# Fitting a minibinder to a DsrE/DsrF-like protein

The surface covered by the binder had two parts: the exposed edge of a β-strand near the target's C-terminus, and the face of a neighbouring helix, with the target's N-terminus close by. The target was a DsrE/DsrF-like family protein from Euzebya, possibly a single domain of it, and the binder was a 68-residue miniprotein.

Target sequence: MIASAALVLNAGSANEQTITALGLVERLVERGVTVRVFAHDEAAVLSAGTHPVARAVEGLIRKGVLGGPLQWIVETDASVALGVDGRQATGVIEGDHAELWGVVRDADLVLSVGVGS

Starting binder: SMEKLVLTPKDGDVSEEEKEAARQRVEEFADENGLDEEQRDLLRDILETMLKNFPVPVRPPQEDELNQ

Here is the predicted structure of the unmutated complex.
């Protein structure tokens, strides 16, 4: 039984691959799979401020808030380096590399999504 | 416990042979872990979505691949 999935994101562009990744998260959540997103590197901006997809990210987090199946985790160092640590959407969790290892280690399915450009 | 299935981007083009190997790996994973048809359909949907939109490696994961 697939009970959990990890999505590891490293790109900050609002491109087709990012939109597809968000759609995969939504479909997994709708199927009752526990989803943990770990956004590192440039992906730390996806959930911040006025980024084009940030409202969609916030919407997904809200679906999971009441003990639900989604956690959106942002690498703290990346958030600080990109200047968005004060602008993360409500419900975003801060984490480091130890959190990433735990997320990947505990998941039944791991999707790693990177975007060239 | 269940074996882990990892789908990660590949740096080059994905050949039709590599795509078919990915489909076979998903079926093998499903067989090895006793997944029901609902779970198999979920995996197939995910894989086909990934193959359309991202180059996806077929092999079992290694931790260093998740960093880039």
């Amino acid at each position: 039984m697939i009970a959990s999935a990890a999505l590891v994101l490293n790109a900050g562009s609002a491109n087709e691959q990012t939109i597809t990744a968000l759609g995969l998260v939504e479909r997994l959540v709708e199927r009752g799979v526990t989803v943990r997103v770990f956004a590192h590197d440039e992906a730390a901006v996806l959930s911040a401020g006025t980024h084009p997809v940030a409202r969609a990210v916030e919407g997904l987090i809200r679906k999971g808030v009441l003990g639900g199946p989604l956690q959106w985790i942002v690498e703290t160092d990346a958030s600080v380096a990109l200047g968005v640590d004060g602008r993360q959407a409500t419900g975003v969790i801060e984490g480091d590399h130890a959190e990433l290892w735990g997320v990947v280690r505990d998941a039944d399915l791991v999707l790693s999504v990177g975007v060239g450009s | 416990s269940m074996e882990k299935l990892v789908l990660t981007p590949k740096d080059g083009d994905v050949s039709e042979e590599e795509k078919e190997a990915a489909r076979q790996r998903v079926e093998e994973f499903a067989d090895e872990n006793g997944l029901d048809e609902e779970q198999r359909d979920l995996l197939r949907d995910i894989l086909e979505t990934m193959l359309k939109n991202f180059p996806v490696p077929v092999r079992p994961p290694q931790e260093d691949e998740l960093n880039q």

In the starting model, the binder's first strand paired with target residues Asp108 to Ser112, while its second helix lay across target Thr20, Leu24, Arg27, Leu28 and Arg31. At each step, a script made substitutions in the best binder so far, which we call the template. Every structure and outcome here was computed, and none came from an assay.

## Step 1: Position 2

We began with alanine in place of Met2, a binder loop residue with no lasting hold on the target. Computed binding stayed about level, and the template was kept. Alanine made no steady contact either, so there was apparently little to lose.

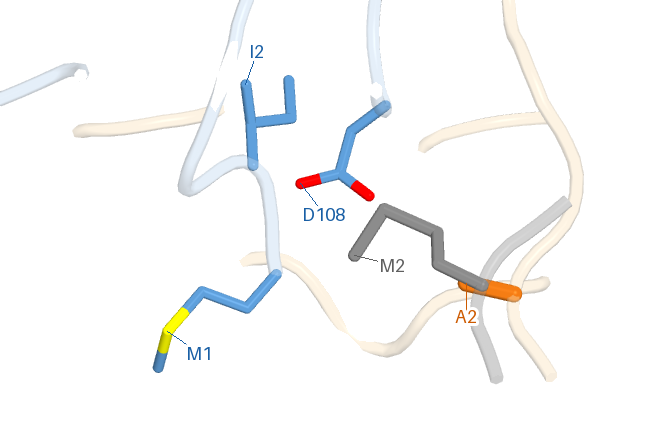
Alanine in place of binder Met2 near target Met1, Ile2 and Asp108, with the old side chain gray, the new one orange and target residues blue. Throughout, dashed lines are the polar contacts of just the one model drawn; the description keeps to bonds found in a majority of the models.

## Step 2: Positions 7, 9 and 53

Next came isoleucine in place of both Leu7 and Pro9 on the first strand, and arginine in place of Asn53 on the second helix. The old residues had touched target Leu111, Ser112 and Thr20, respectively. The predicted effect was neutral, and none was adopted.

The binder shifted. Ile7 kept leucine's contacts, Ile9 reached target Gln17 and Val113 and paired with the backbone of Ser112 and Gly114, and Arg53 formed a salt bridge with target Glu16. Binder Phe54 traded target Val113 for Glu16. Gains and losses may have cancelled.

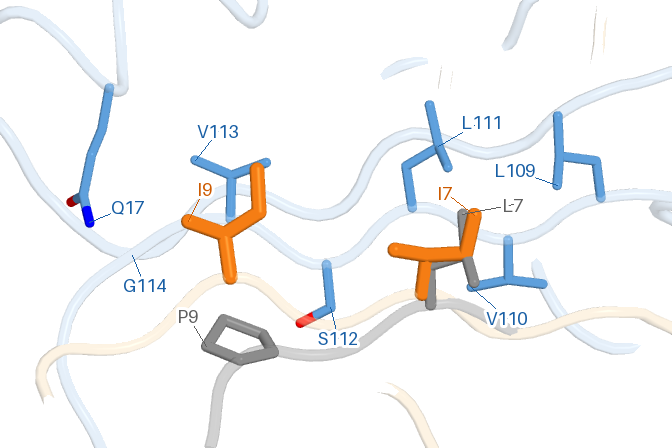
Isoleucine in place of binder Leu7 and Pro9, beside target Gln17 and Leu109 through Gly114.

## Step 3: Position 67

Glycine in place of Asn67 altered a residue in the binder's tail that had no regular partner on the target. This was expected neither to help nor to hurt, and the template stood. The glycine only grazed target Trp101.

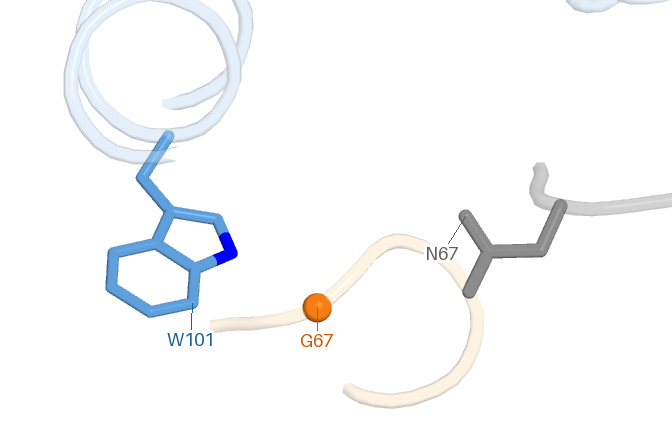
Glycine in place of binder Asn67 near target Trp101, with the old binder laid onto the new pose.

## Step 4: Position 9

Then came methionine in place of Pro9, which had rested against target Ser112 at the end of the paired strand. Computed binding went up, and this became the template.

Met9 lay against target Gln17, Thr20 and Val113 and made backbone hydrogen bonds with Ser112 and Gly114. Binder Lys10 also gained a bond to target Gln17. Proline lacks an amide hydrogen, so removing it can extend strand pairing, but isoleucine had paired the same way in step 2. The likelier advantage was methionine's long, flexible reach toward the target helix.

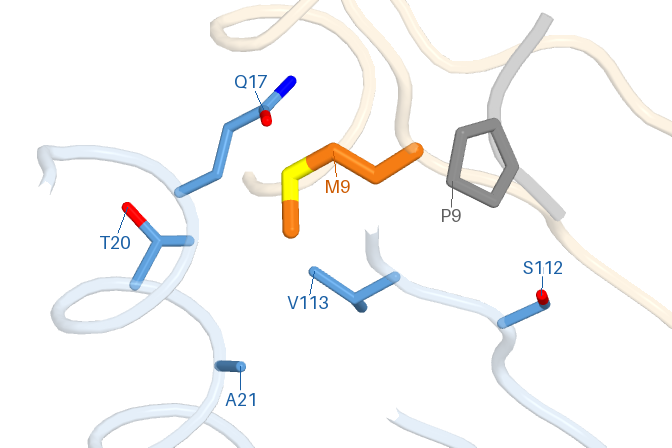
Methionine in place of binder Pro9 among target Gln17, Thr20, Ala21, Ser112 and Val113, with the old binder laid onto the new pose.

## Step 5: Position 2

In the current template, binder Met2 leaned on target Met1 and Asp108. With arginine in place of Met2, computed binding hardly moved, and methionine stayed. The arginine formed a salt bridge with Asp108, but an exposed charge pair competes with water and may simply have made up for the lost packing.

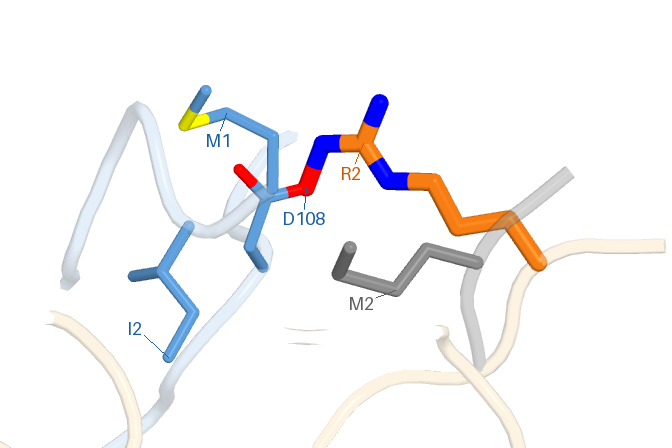
Arginine in place of binder Met2, beside target Met1, Ile2 and Asp108.

## Step 6: Positions 3 and 46

This step combined glutamine in place of Glu3 with tryptophan in place of Ile46. Glu3, in the binder's opening loop, had brushed target Asp108, while Ile46, on the second helix, sat against target Leu24, Leu28 and Leu111. The result was a far poorer predicted binder and was discarded.

The complex could not be modelled reliably, so there were no new contacts to read. Tryptophan was plausibly too bulky for that leucine patch, although the pair was not separated.

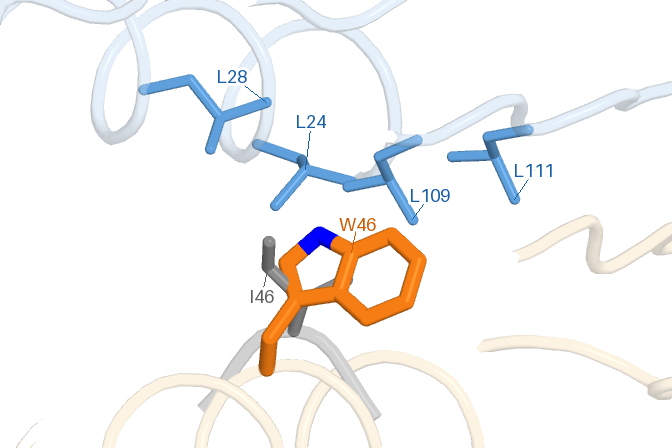
Tryptophan in place of binder Ile46, with target Leu24, Leu28, Leu109 and Leu111.

## Step 7: Position 7

Binder Leu7 paired with the backbone of target Val110 and Ser112, and its side chain met Leu109 and Leu111. Methionine in place of Leu7 gave a better predicted binder, which took over as the template.

Met7 kept the pairing and the Leu111 contact. Binder Met50 now reached Leu111 too, and Phe54 met target Glu16, while Leu42, Thr49 and Asn53 each lost a contact with the target helix. An unbranched side chain may have let the neighbours settle better, though the contacts alone did not explain the gain.

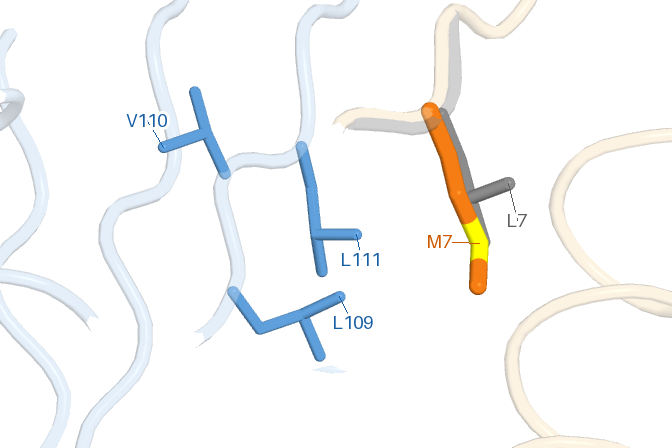
Methionine in place of binder Leu7, beside target Leu109, Val110 and Leu111.

## Step 8: Positions 46 and 63

Here we had threonine in place of Ile46 and alanine in place of Glu63. Ile46 had touched target Leu24, Leu28, Leu109 and Leu111, whereas Glu63, in the binder's tail, had no steady partner. The predicted effect was positive, and both were carried forward.

Thr46 kept Leu24 and Leu111, and Ala63 stayed off the interface. Binder Met7, Leu42 and Met50 picked up target Leu109, Leu28 and Val113, respectively. A smaller residue at 46 may have let the helix sit closer, but the alanine could also have contributed.

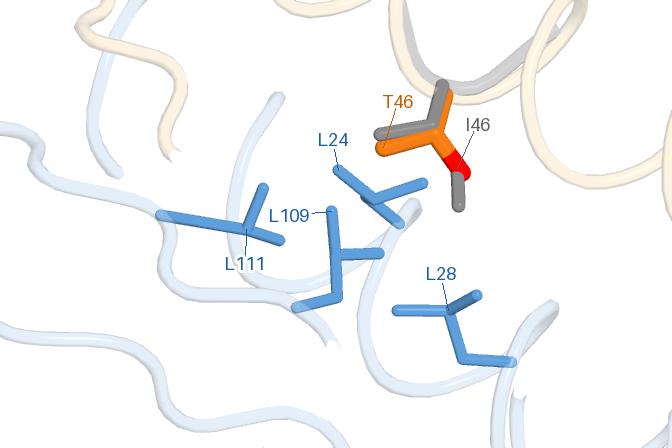
Threonine in place of binder Ile46, with target Leu24, Leu28, Leu109 and Leu111.

## Step 9: Positions 11 and 15

The loop after the binder's first strand received proline in place of Asp11 and threonine in place of Ser15. Asp11 had hydrogen-bonded to target Gln17, and Ser15 had made no lasting contact. Computed binding went down sharply, and the pair was dropped.

Pro11 only skimmed target Gln17, Gly114 and Val115, and Thr15 found no partner. Proline's rigid ring may have distorted the loop, though its share of the loss was not isolated.

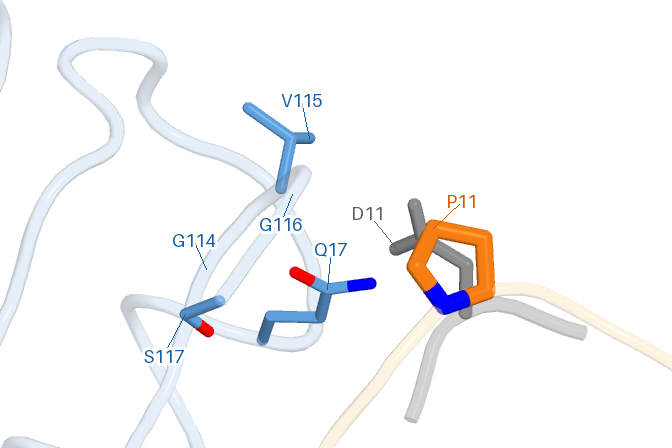
Proline in place of binder Asp11, near target Gln17 and Gly114 through Ser117.

## Step 10: Positions 7 and 46

Phenylalanine in place of Met7 came with leucine in place of Thr46. Both old residues touched target Leu111, with Met7 also meeting Leu109 and Thr46 meeting Leu24. Together the substitutions were expected to hurt badly, so the template stayed.

Phe7 kept the strand pairing and Leu111 but lost Leu109, and Leu46 touched only target Leu28. Binder Leu42 and Met50 lost the contacts gained in step 8. Extra bulk at either position, or both, probably crowded this shared patch.

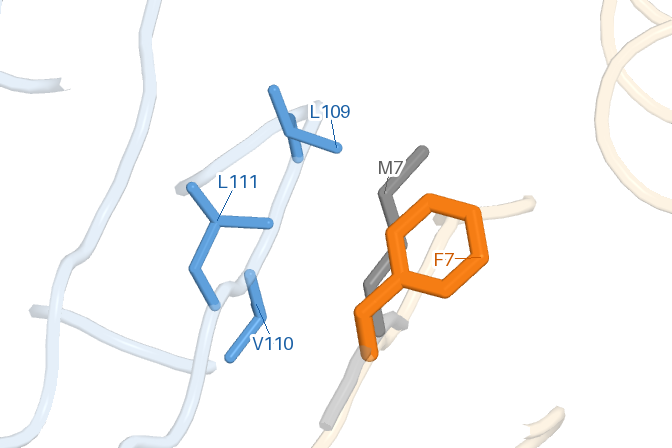
Phenylalanine in place of binder Met7, beside target Leu109, Val110 and Leu111.

## Step 11: Position 9

The next substitution was leucine in place of Met9, which at this point touched target Gln17 and Val113 and paired with Ser112. The predicted effect was strongly negative, and methionine was retained.

Leu9 bonded to the backbone of target Ser112 and Gly114, and the following loop drew up to the target's tail. But the side-chain contacts were gone, and binder Phe54 let go of target Gln17 and Thr20. Leucine's shorter, forked shape seemed unable to fill methionine's space, and backbone bonds did not compensate.

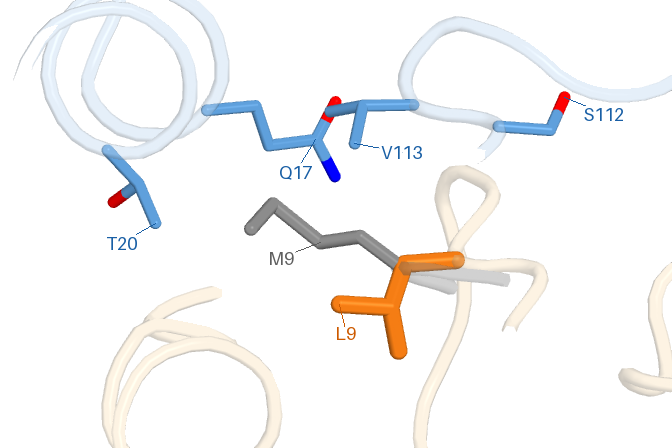
Leucine in place of binder Met9, among target Gln17, Thr20, Ser112 and Val113.

## Step 12: Positions 2, 6 and 57

This step brought arginine in place of Met2, isoleucine in place of Val6 and isoleucine in place of Pro57. Met2 had touched target Met1 and Asp108, Val6 had grazed target Val110, and Pro57, on the binder's second strand, had no steady contact. Computed binding went up, and all three entered the template.

Ile6 sat more firmly against Val110, while Arg2 and Ile57 had no regular target partners. Binder Asn53 also engaged target Gln17 and Thr20. The larger, strand-friendly isoleucine at 6 was a plausible contributor, but the credit could not be divided.

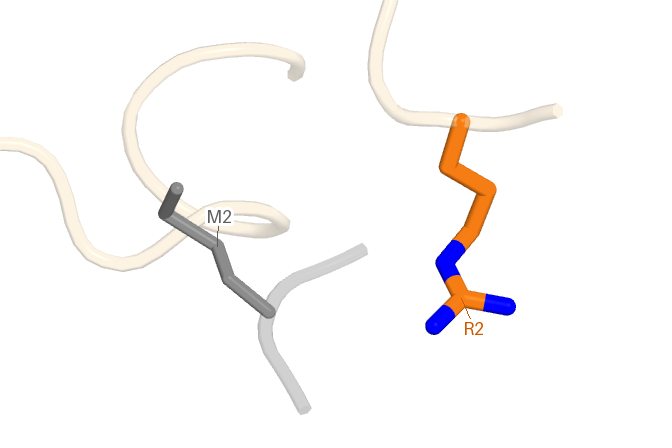
Arginine in place of binder Met2, with the old binder laid onto the new pose and no target residue near enough to draw.

## Step 13: Positions 11, 24 and 39

The binder next received proline in place of Asp11, alanine in place of Gln24 on its first helix, and serine in place of Gln39 on its second. Only Gln39 had a steady hold, touching target Met1 and Ile2 and hydrogen-bonding to the Ile2 backbone. This was a much poorer predicted binder, and it was set aside.

It docked differently, with Ser39 lightly touching target Leu24 and Arg27 and the other two making no steady contact. Loss of the glutamine's anchor was one candidate cause, and the proline another.

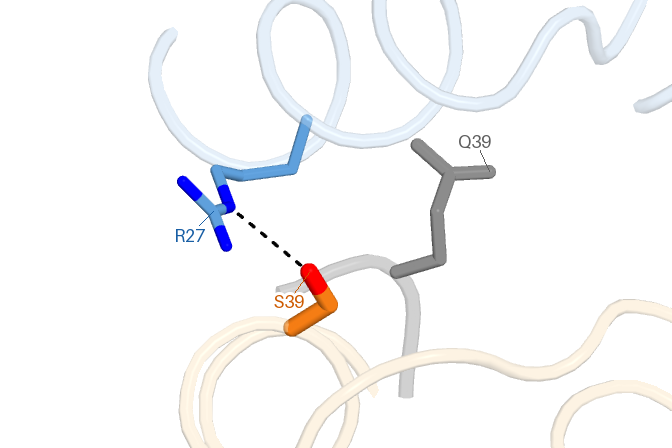
Serine in place of binder Gln39 near target Arg27, with the old binder laid onto the new pose.

## Step 14: Positions 3 and 14

Two binder loops changed, with glutamine in place of Glu3 and alanine in place of Val14. Glu3 had brushed target Asp108, and Val14 had no lasting partner. The pair was expected to help and was adopted.

Gln3 lay against target Met1 and bonded to its backbone, while Ala14 stayed clear. Binder Met9 regained target Gln17 and Thr20. Removing a negative charge near Asp108 may have eased repulsion, though the alanine was not tested separately. The result also pointed to tryptophan as the likelier problem in step 6.

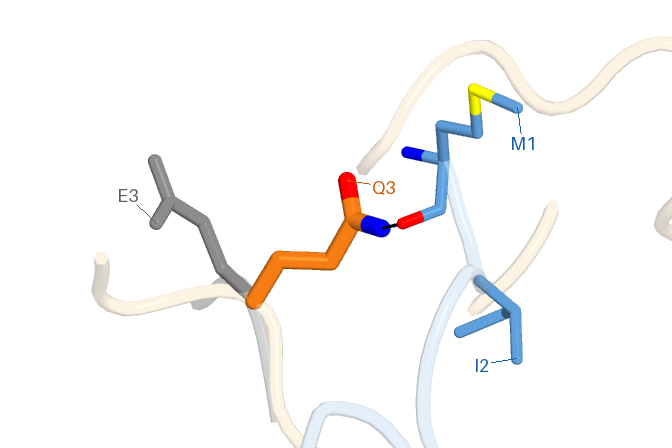
Glutamine in place of binder Glu3, beside target Met1 and Ile2.

## Step 15: Position 39

Serine in place of Gln39 now came alone, at the residue that held target Met1 and Ile2. Computed binding went down steeply, and the template kept its glutamine.

The binder again adopted a different pose, with Ser39 against target Arg27. Serine was presumably too short to reach the Ile2 backbone. This substitution alone could have accounted for the loss in step 13.

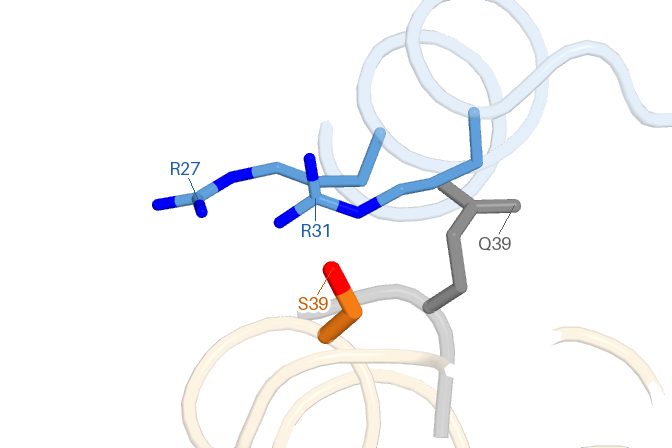
Serine in place of binder Gln39 near target Arg27 and Arg31, with the old binder laid onto the new pose.

## Step 16: Positions 35, 38 and 45

In and just before the binder's second helix came glycine in place of Leu35, aspartate in place of Glu38 and leucine in place of Asp45. Leu35 had skimmed target Met1 and Ile2, Glu38 had skimmed target Arg31, and Asp45 had formed salt bridges with Arg27 and Arg31. The predicted effect was negative, and none was kept.

Gly35 and Asp38 had no steady contacts, and Leu45 only grazed the arginines. Binder Gln3 also lost its bond to target Met1. The missing salt bridges were the most obvious cost, though not an isolated one.

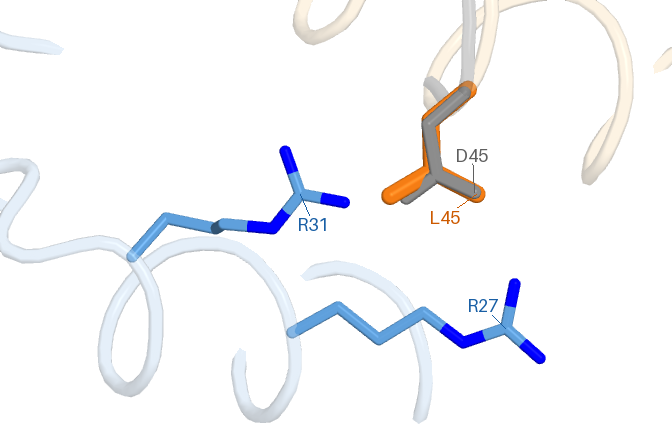
Leucine in place of binder Asp45, facing target Arg27 and Arg31.

## Step 17: Position 5

Binder Leu5 paired through its backbone with target Asp108 and Val110. Asparagine in place of Leu5 produced a far poorer predicted binder, which was rejected.

No dependable pose emerged. Asparagine is polar and less suited to β-strands, so it may have undermined the pairing or the hydrophobic packing around it.

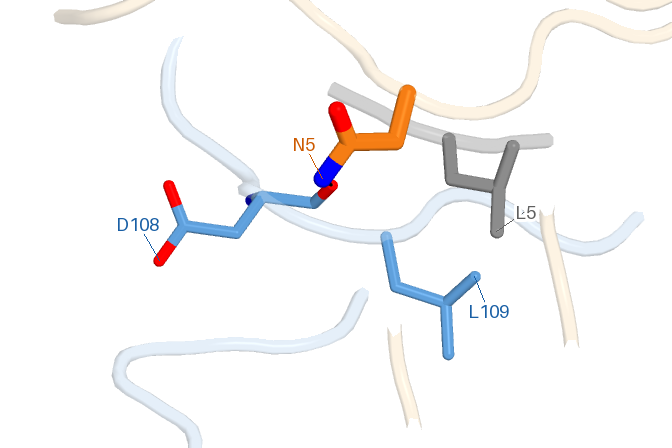
Asparagine in place of binder Leu5, near target Asp108 and Leu109.

## Step 18: Position 10

Glycine in place of Lys10 altered a binder loop residue whose backbone bonded to target Gln17. Computed binding was essentially unchanged, and lysine stayed. Glycine made the same bond, which suggested that the side chain mattered little.

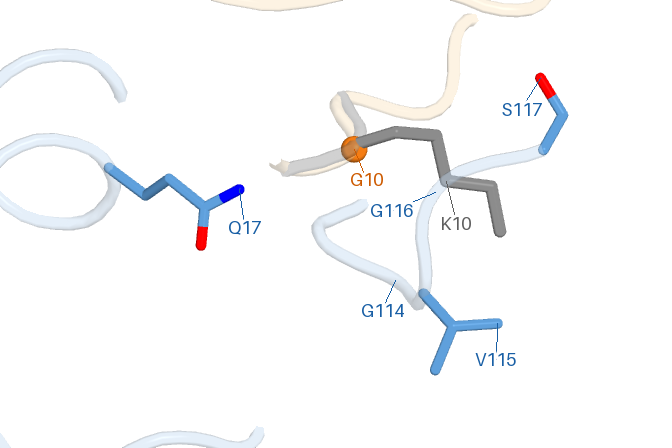
Glycine in place of binder Lys10, near target Gln17 and Gly114 through Ser117.

## Step 19: Positions 4 and 60

This step paired isoleucine in place of Lys4 with alanine in place of Pro60, both in binder loops. Lys4 had touched target Val110 and hydrogen-bonded to the backbone of Val104, Arg105 and Ala107, while Pro60 had no steady contact. Computed binding went up, and both joined the template.

Ile4 rested against target Arg105, and Ala60 remained off the interface. Binder Arg2 bonded to the backbone of target Ala107, and Leu5 and Leu43 regained target Leu109 and Ile2, respectively, although Gln3 lost its bond to Met1. Better packing may have outweighed lysine's hydrogen bonds, but neither substitution was tested alone.

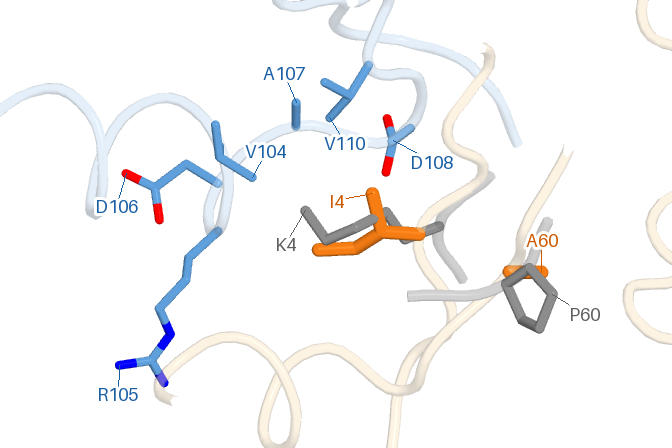
Isoleucine in place of binder Lys4 and alanine in place of Pro60, with target Val104 through Asp108 and Val110.

## What the target wanted from a binder

The design from step 19 was the best overall. It was a far better predicted binder than the starting design, with a confidently modelled interface.

Final binder: SRQILIMTMKDGDASEEEKEAARQRVEEFADENGLDEEQRDLLRDTLETMLKNFPVIVRAPQADELNQ

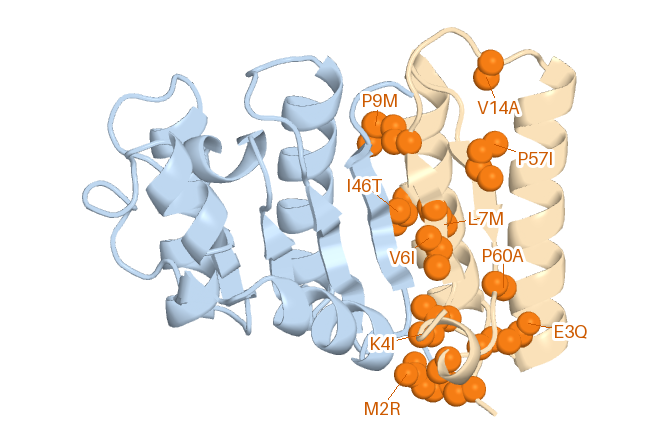
The whole final complex, with the target pale blue, the binder pale orange and side chains that differ from the start shown as orange spheres.

The predictions favored a binder strand paired with target Asp108, Val110 and Ser112 and carrying hydrophobic side chains. Leucine at binder position 5 met target Leu109, isoleucine at 6 covered Val110, and methionine at 7 met Leu109 and Leu111. Methionine at 9 spanned Gln17, Thr20 and Val113. Both methionines improved predicted binding on their own.

On the binder's second helix, the predictions favored glutamine at 39 to hold the target's N-terminus. With less certainty, they favored a small residue such as threonine at 46 over target Leu111, and aspartate at 45 facing Arg27 and Arg31. Binder Leu42 and Leu43 completed the packing against target Leu28, Ile2 and Leu109.

The clearest things to avoid, on these predictions, were asparagine at binder position 5, leucine at 9 and serine at 39. Added bulk at 46, phenylalanine at 7 and proline at 11 were also suspect, though tried only in combinations. Overall, the models favored side chains shaped to fit the hydrophobic patch over larger ones, and an extra salt bridge at the rim added little.